Substitutions in an antibody Fv modeled against a BolA family transcriptional regulator

The target was a BolA family transcriptional regulator from Cellvibrionales, possibly a single domain of the protein. The site comprised its N-terminus, the first helix, a neighboring strand and loop, and the end of a later helix.

Target sequence: MMIEDVVASALRTALPDAEITVSLEGSHCSVTVVCDSFSGMRPVARQQKVYAPLMELISSGQLHAVNIDARTP

Starting Fv: VH: QVQLVQSGAEVKKPGSSVKVSCKASGGTSSIIIISWVRQAPGQGLEWMGGIIINYGTTNYAQKFQGRVTITADESTSTAYMELSSLRSEDTAVYYCARFSLIKSAFEFWGQGTLVTVSS VL: DIVMTQSPDSLAVSLGERATINCKSSQSLSYLFYKLNALAWYQQKPGQPPKLLIYWASNRASGVPDRFSGSGSGTDFTLTISSLQAEDVAVYYCQQNYQLPFTFGQGTKVEIK

Predicted complex (target, then binder):
């Protein structure tokens, strides 16, 4: 699906050093982001960093729901 | 209102390259996804590849891999398609088309650019 | 690549009669959990670019008359023109957008009988 490519592109642009996996699972777009820069960040802050590049897609209705798994290597 | 305006018709010799432009304007979505679709005389539609202008992400149909290069200038919302090593069978109308994520379809099309390859 | 096959290649229909075009994909276009089918229909008149008619297999695009309807799921899809008008003379294409590369059917030419 094109939406997977768009989500992956947005995240790679915002987090160029991250490992990113995107898939459609059930009614949600599932995103796994592995990034060294998440070290020392609280879980909410990690979530916000991943949400930020996706906000326009969500607010415009192009992306319905997102599950985020943000972790360190 | 979304509009896609393409560059004018071209006549090319075999072995040369052609570069066609597609300027996108209007619409409510800030994400601009442009594909190139060609149509040889009397034939059907063939997807060549596309670009997400905002991110520079490209995808190509395997048939055109190595001969087609799709680029964009985000500041002007313009996509470009360059086809190299032209052959007579590359004679076609080349369309740009804008993909709608919500509709999962090509909602808007450019006027087409005729490229004629002849000796 | 997903192969899209239309039938018939051409058909002639009297004004006001029903035109039916079939499209078959070589694999399912369905997101089973979403019950959505990534299938579009386009109309192309001579000398013009294609125009979107139907998206998600059954939704009419803006400005498309009610006589156009799409149906089907999985691998089998249908475009129906309930009462053919003179302005409906065109070539019709189905297209899958389930996965790259996007692929079109070979087209169906609709004419007035």
């Amino acid at each position: 699906m094109m939406i997977e490519d768009v989500v992956a592109s947005a995240l790679r642009t915002a987090l160029p050093d991250a490992e990113i996996t995107v898939s459609l699972e059930g009614s949600h777009c599932s995103v796994t982001v592995v990034c060294d820069s998440f070290s020392g960040m609280r879980p909410v802050a990690r979530q916000q960093k991943v949400y930020a590049p996706l906000m326009e897609l969500i607010s415009s209705g192009q992306l319905h729901a997102v599950n985020i798994d943000a972790r360190t290597p | 209102q979304v509009q896609l305006v393409q560059s004018g018709a071209e006549v090319k010799k075999p072995g040369s390259s052609v570069k066609v432009s597609c300027k996108a304007s209007g619409g409510t979505s800030s994400i601009i996804i442009i594909s190139w679709v060609r149509q040889a005389p009397g034939q059907g539609l063939e997807w060549m590849g596309g670009i997400i202008i905002n991110y520079g992400t490209t995808n190509y149909a395997q048939k055109f891999q190595g001969r087609v290069t799709i680029t964009a200038d985000e500041s002007t919302s313009t996509a470009y398609m360059e086809l190299s090593s032209l052959r007579s069978e590359d004679t076609a109308v080349y369309y740009c088309a804008r993909f709608s994520l919500i509709k999962s379809a090509f909602e808007f099309w450019g006027q087409g650019t005729l490229v004629t390859v002849s000796s | 690549d997903i192969v899209m096959t239309q039938s018939p290649d051409s058909l002639a229909v009297s004004l006001g009669e029903r035109a039916t075009i079939n499209c078959k994909s070589s694999q399912s276009l369905s997101y089973l959990f979403y019950k959505l089918n990534a299938l579009a229909w386009y109309q192309q008149k001579p000398g013009q670019p294609p125009k979107l008619l139907i998206y998600w297999a059954s939704n009419r695009a803006s400005g498309v008359p009610d006589r156009f309807s799409g149906s089907g799921s999985g691998t089998d899809f249908t475009l129906t023109i309930s009462s053919l008008q003179a302005e409906d003379v065109a070539v019709y294409y189905c297209q899958q957008n389930y996965q790259l590369p996007f692929t079109f059917g070979q087209g169906t030419k609709v004419e007035i009988k």

All structures and binding effects were computed, and none was tested by experiment. Numbering is sequential within each chain. Binder residues are labeled VH or VL, and unlabeled residues belong to the target.

In the starting model, hydrophobic side chains from both chains gathered around M1, M2 and V6, while VH serines and a threonine formed hydrogen bonds to S9, E56 and Q62. Each variant was built on and compared with the best design so far, termed the reference.

If VL L100E were made, binding would probably be severely compromised. The leucine had only grazed M2 and D5. The substitution put an acid near D5, but the variant had no reliable pose from which to establish a cause.

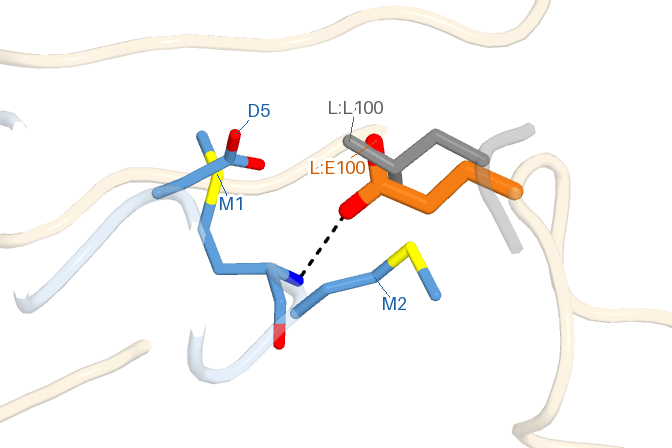
VL L100E near M1, M2 and D5, with the old side chain in gray, the new one in orange and target residues in blue. These views use one predicted model apiece and draw its polar contacts as dashes; the description keeps to bonds found in a majority of the models.

Variant VH L101P + VL Y31F was predicted to be strongly affinity-lowering. VH L101 had rested against M2, I3, V6 and Q62, and VL Y31 against M1 and L24. No dependable pose emerged. Proline may have distorted CDR-H3 and removed a central hydrophobic contact, although its effect was not isolated.

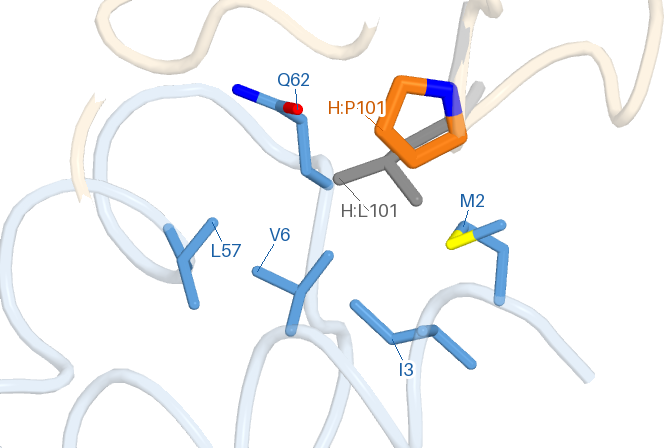
VH L101P, laid onto the earlier pose, with M2, I3, V6 and Q62.

In the presence of VH Y55F, predicted binding appeared unaffected. The Fv adopted a different pose, however, with the ring against K49 and A52 instead of S9, A10 and T13. The result therefore did not show that the hydroxyl was dispensable at the original site. The reference was kept.

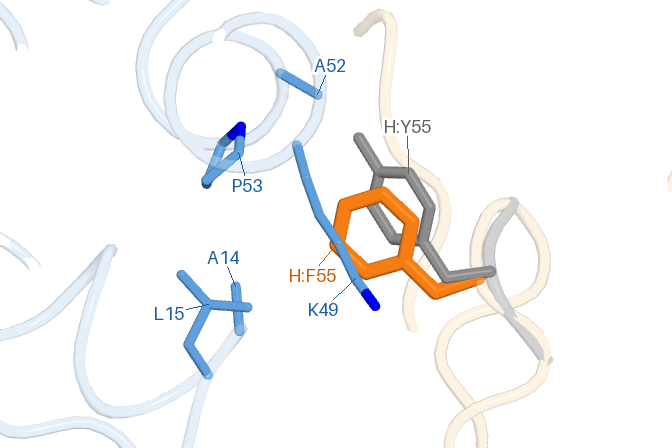
VH Y55F near K49 and A52, with the old binder laid onto the new pose.

With VH I52L + VL Y34G + VL F102I, binding would probably be greatly weakened. The original residues had touched D5 and V6, S27, and M2, respectively. Removing two aromatic rings while reshaping a helix contact may have cost too much packing, but the model could not be placed with confidence.

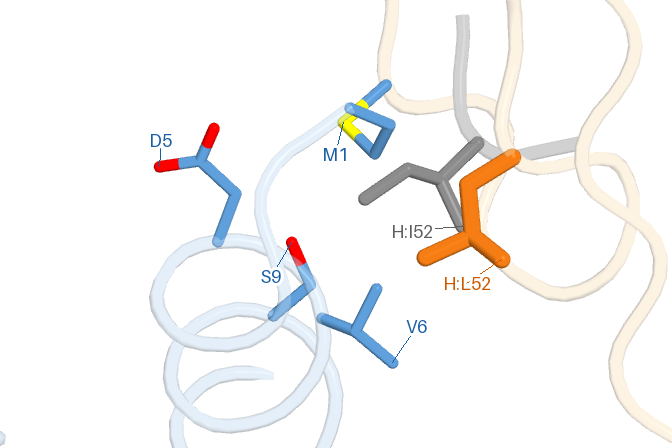
VH I52L with M1, D5, V6 and S9.

Variant VH I102A + VH S104W + VL F102Y was also classed by the prediction as strongly affinity-lowering. It shortened a side chain lying against Q62, added bulk near M1 and introduced a hydroxyl beside M2. The pose was uncertain, and no single substitution could be blamed.

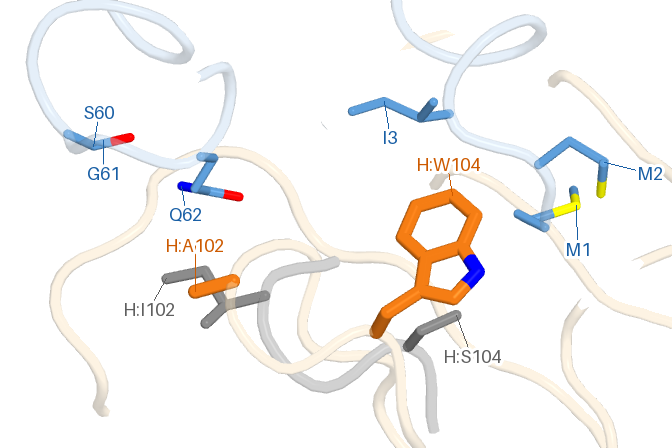
VH S104W and VH I102A with M1, M2 and Q62.

In the presence of VH F99W + VH L101F, modeled binding appeared sharply diminished. Both original side chains had contacted M2, and both replacements were larger. Crowding around the methionine was plausible, but there was no credible pose to confirm it.

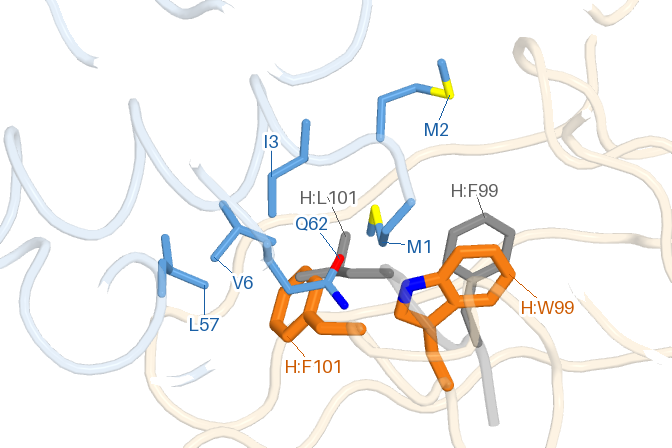
VH L101F and VH F99W with M2, I3, V6 and Q62.

If VL Y31F were made alone, binding strength would probably be unchanged. The pose shifted, moving the ring from M1 and L24 to D5, A8 and S9. This suggested that the earlier loss with VH L101P had depended on the proline. The substitution was not retained.

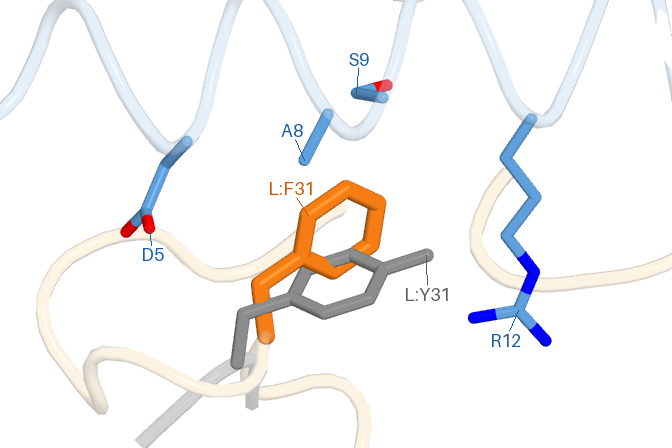
VL Y31F near D5, A8 and S9, with the old binder laid onto the new pose.

Variant VL S30Y was predicted to be affinity-enhancing and became the reference. Neither serine nor tyrosine made a steady target contact. Nearby, VL F33 gained packing against L24 and H28, while VH S29 lost its hydrogen bond to Q62. The benefit was presumably indirect, perhaps arising from the conformation of CDR-L1.

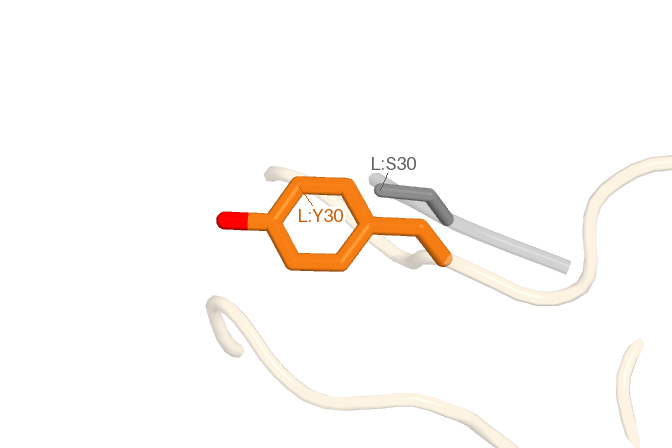
VL S30Y, with no target residue close enough to be drawn.

In the presence of VH L101V + VL Y31F + VL F33I, predicted binding fell steeply. The substitutions shortened the leucine beside M2, I3, V6 and Q62, removed a hydroxyl from the tyrosine that now hydrogen-bonded to the M1 backbone, and eliminated the ring lying on L24, S27, H28 and C29. No reliable pose remained, and their contributions could not be separated.

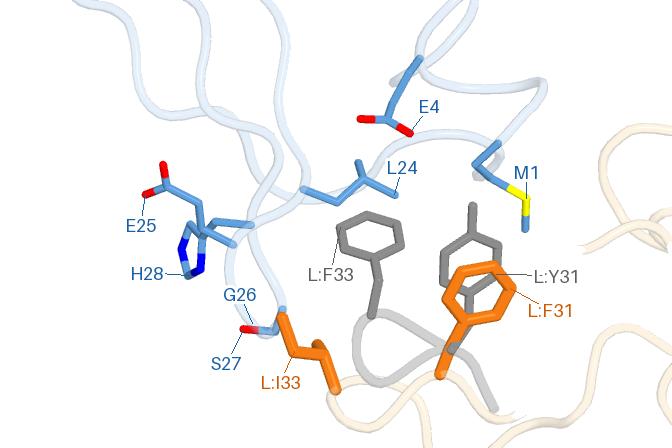
VL F33I and VL Y31F, laid onto the earlier pose, with M1, L24, S27 and H28.

If VL F33Y were made, binding would probably be improved. Tyrosine preserved the packing on L24, S27, H28 and C29 and extended it to H64. It also formed hydrogen bonds to the H64 side chain and backbone, and a main-chain hydrogen bond with G26. A ring with a polar tip apparently suited this partly polar surface, and the variant became the reference.

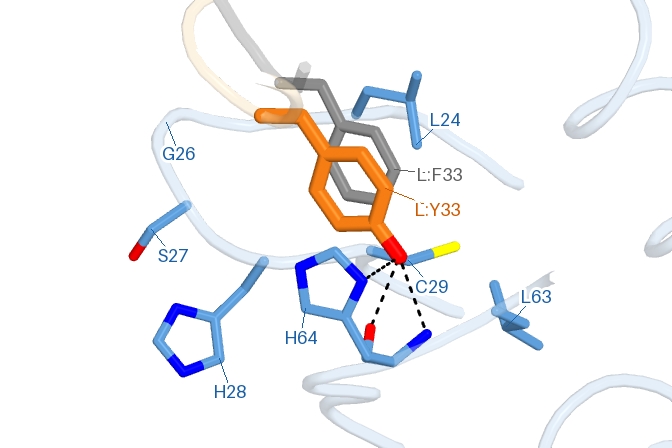
VL F33Y with L24, G26, S27, H28, C29 and H64.

Variant VH Y55H was predicted to be affinity-lowering. Histidine still lay against S9, A10 and T13. Elsewhere, VH S29 and VH S30 gained hydrogen bonds to E56 and VH I31 reached L57, whereas VL W56 lost M1. The smaller, more polar ring may have covered the helix less well, although the contacts alone did not explain the decline.

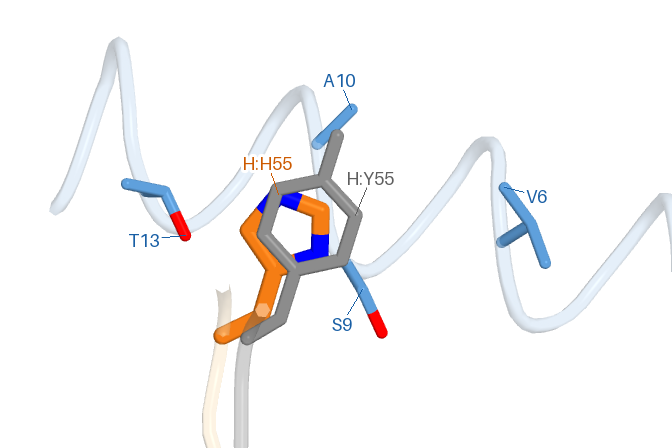
VH Y55H with V6, S9, A10 and T13.

In the presence of VL L32E + VL L100E + VL F102L, modeled binding appeared essentially unaffected. VL E32 kept the contact with G26. VL E100 hydrogen-bonded to the M1 backbone but lay near the like-charged D5. VL L102 only skimmed M2, which also lost VH I33 and VH F99, while M1 gained contacts with CDR-H2. Gains and losses may have canceled, and the reference stood.

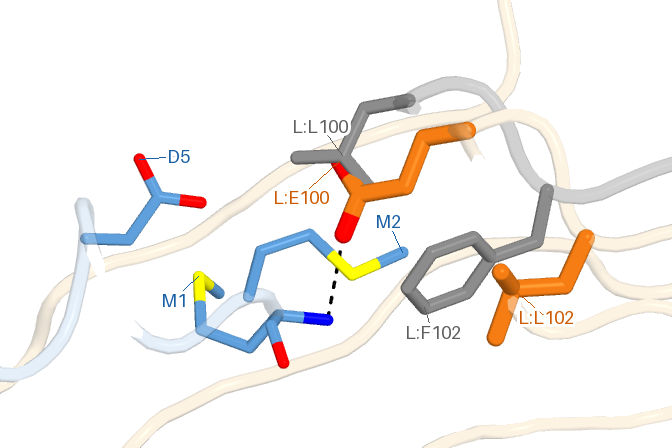
VL L100E and VL F102L with M1, M2 and D5.

With VH I31V + VL L36R + VL L100E, binding would probably be strengthened, and all three were carried forward. The valine touched V6 more lightly than isoleucine had, and VL position 36 made no steady contact before or after. VL E100 again bonded to the M1 backbone despite its proximity to D5. VH I33 and VH I52 gained M1, while M2 exchanged contacts with VH I33, VH F99 and VH L101 for one with VL Y31. No substitution could be credited individually, but the effect of VL L100E, so damaging in the starting design, evidently depended on context.

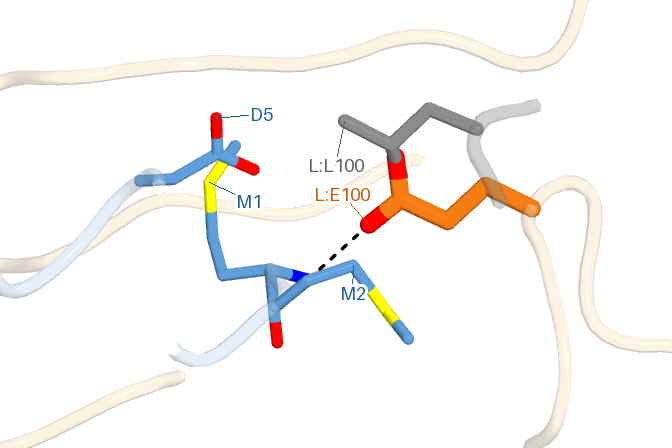
VL L100E with M1, M2 and D5.

Variant VL Y31K + VL L32E was predicted to be affinity-enhancing and became the reference. The lysine barely reached M2, where tyrosine had packed against both M2 and L24, and the glutamate remained on G26. VH L101 regained M2. Removing the ring may have let the methionine settle back against CDR-H3, although neither substitution was tested alone.

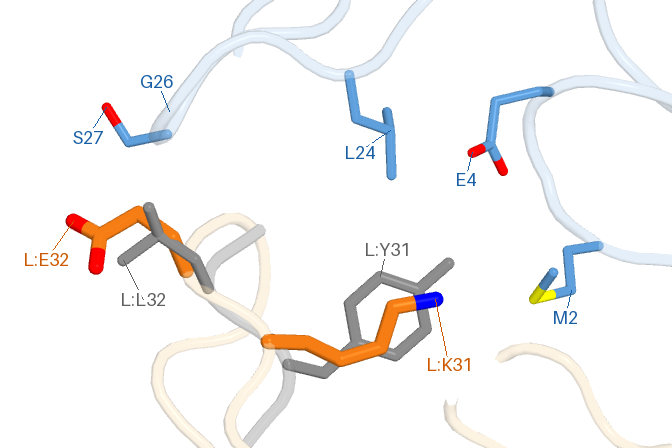
VL Y31K and VL L32E with M2, L24 and G26.

In the presence of VH T57I + VH N59R, predicted binding appeared diminished. The arginine, replacing a marginal contact, packed on M1 and formed a salt bridge with D5. The isoleucine, however, lost the threonine's hydrogen bond to S9 and most of its contact with M1, and VH Y55 left T13. These losses along the helix may have outweighed the new ion pair.

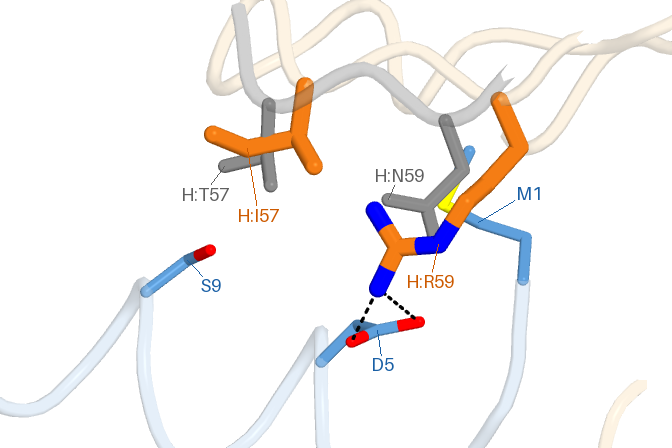
VH N59R and VH T57I with M1, D5 and S9.

If VH S30D + VH I51E + VH I52F were made, binding would probably be severely compromised. The variant placed an acid where serine had hydrogen-bonded to E56, charged a position that grazed M1, and enlarged the side chain against M1, D5 and V6. Repulsion and crowding were both possible, but the pose was too uncertain to distinguish them.

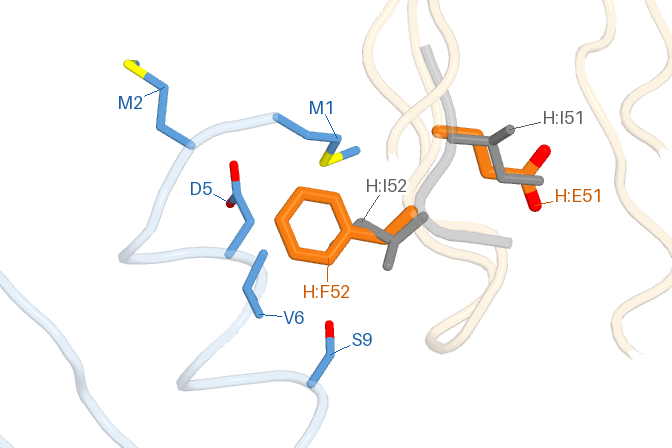
VH I52F and VH I51E, laid onto the earlier pose, with M1, D5 and V6.

Variant VH S29Y + VH Y55I was predicted to be strongly affinity-lowering. The new tyrosine packed on S60, replacing a faint contact with Q62. The isoleucine retained S9 but not A10 or T13, and VH L101 lost M2. Reduced coverage of the helix was a likely contributor, consistent with the histidine variant, though VH S29Y could also have played a part.

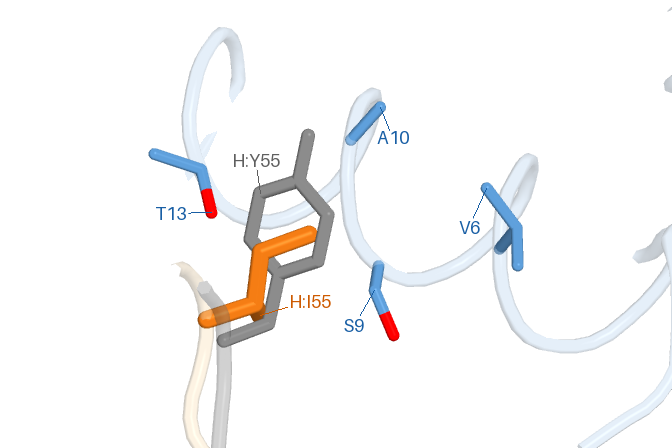
VH Y55I with V6, S9, A10 and T13.

In the presence of VH I33A, modeled binding appeared diminished. Alanine still touched M1, but a methyl group probably buried less of the methionine than isoleucine had. The reference was kept.

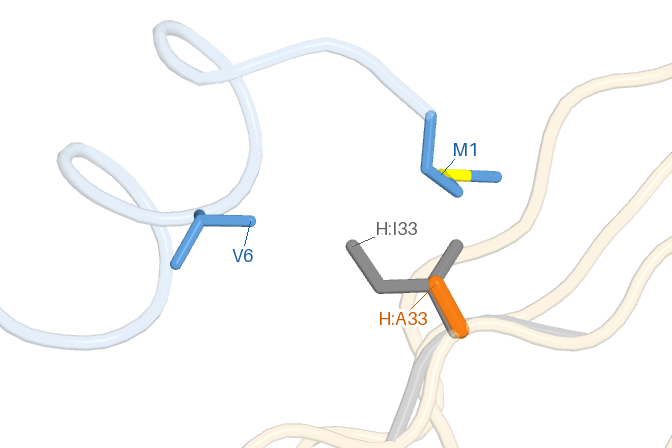
VH I33A with M1 and V6.

The best design overall carried VH I31V and VL S30Y + Y31K + L32E + F33Y + L36R + L100E. It had a confidently modeled interface and was predicted to bind far better than the starting Fv.

Final Fv: VH: QVQLVQSGAEVKKPGSSVKVSCKASGGTSSVIIISWVRQAPGQGLEWMGGIIINYGTTNYAQKFQGRVTITADESTSTAYMELSSLRSEDTAVYYCARFSLIKSAFEFWGQGTLVTVSS VL: DIVMTQSPDSLAVSLGERATINCKSSQSLYKEYYKRNALAWYQQKPGQPPKLLIYWASNRASGVPDRFSGSGSGTDFTLTISSLQAEDVAVYYCQQNYQEPFTFGQGTKVEIK

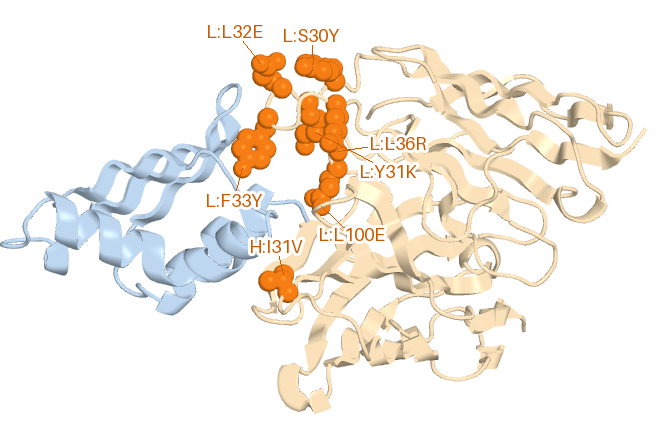
The whole final complex, with the target in pale blue, the binder in pale orange and side chains that differ from the start as orange spheres.

The predictions favored medium-sized hydrophobic side chains around M1, M2, I3 and V6, supplied by VH I33, VH I52 and VH L101, with the ring of VL F102 beside M2. They favored tyrosines on either flank, VH Y55 across S9, A10 and T13, and VL Y33 on the L24 to C29 segment, where it also hydrogen-bonded to H64. Small hydroxyl-bearing residues, VH T57 and VH S30, suited S9 and E56. Tyrosine at VL position 30 helped without steady contact, and VL K31 and VL E32 were beneficial as a pair.

The models argued against shrinking VH I33 or VH Y55, and against combinations that altered VH I52 or VH L101 or gave up the hydrogen bond to S9. Glutamate at VL position 100, between the M1 backbone and D5, was accepted only alongside other substitutions.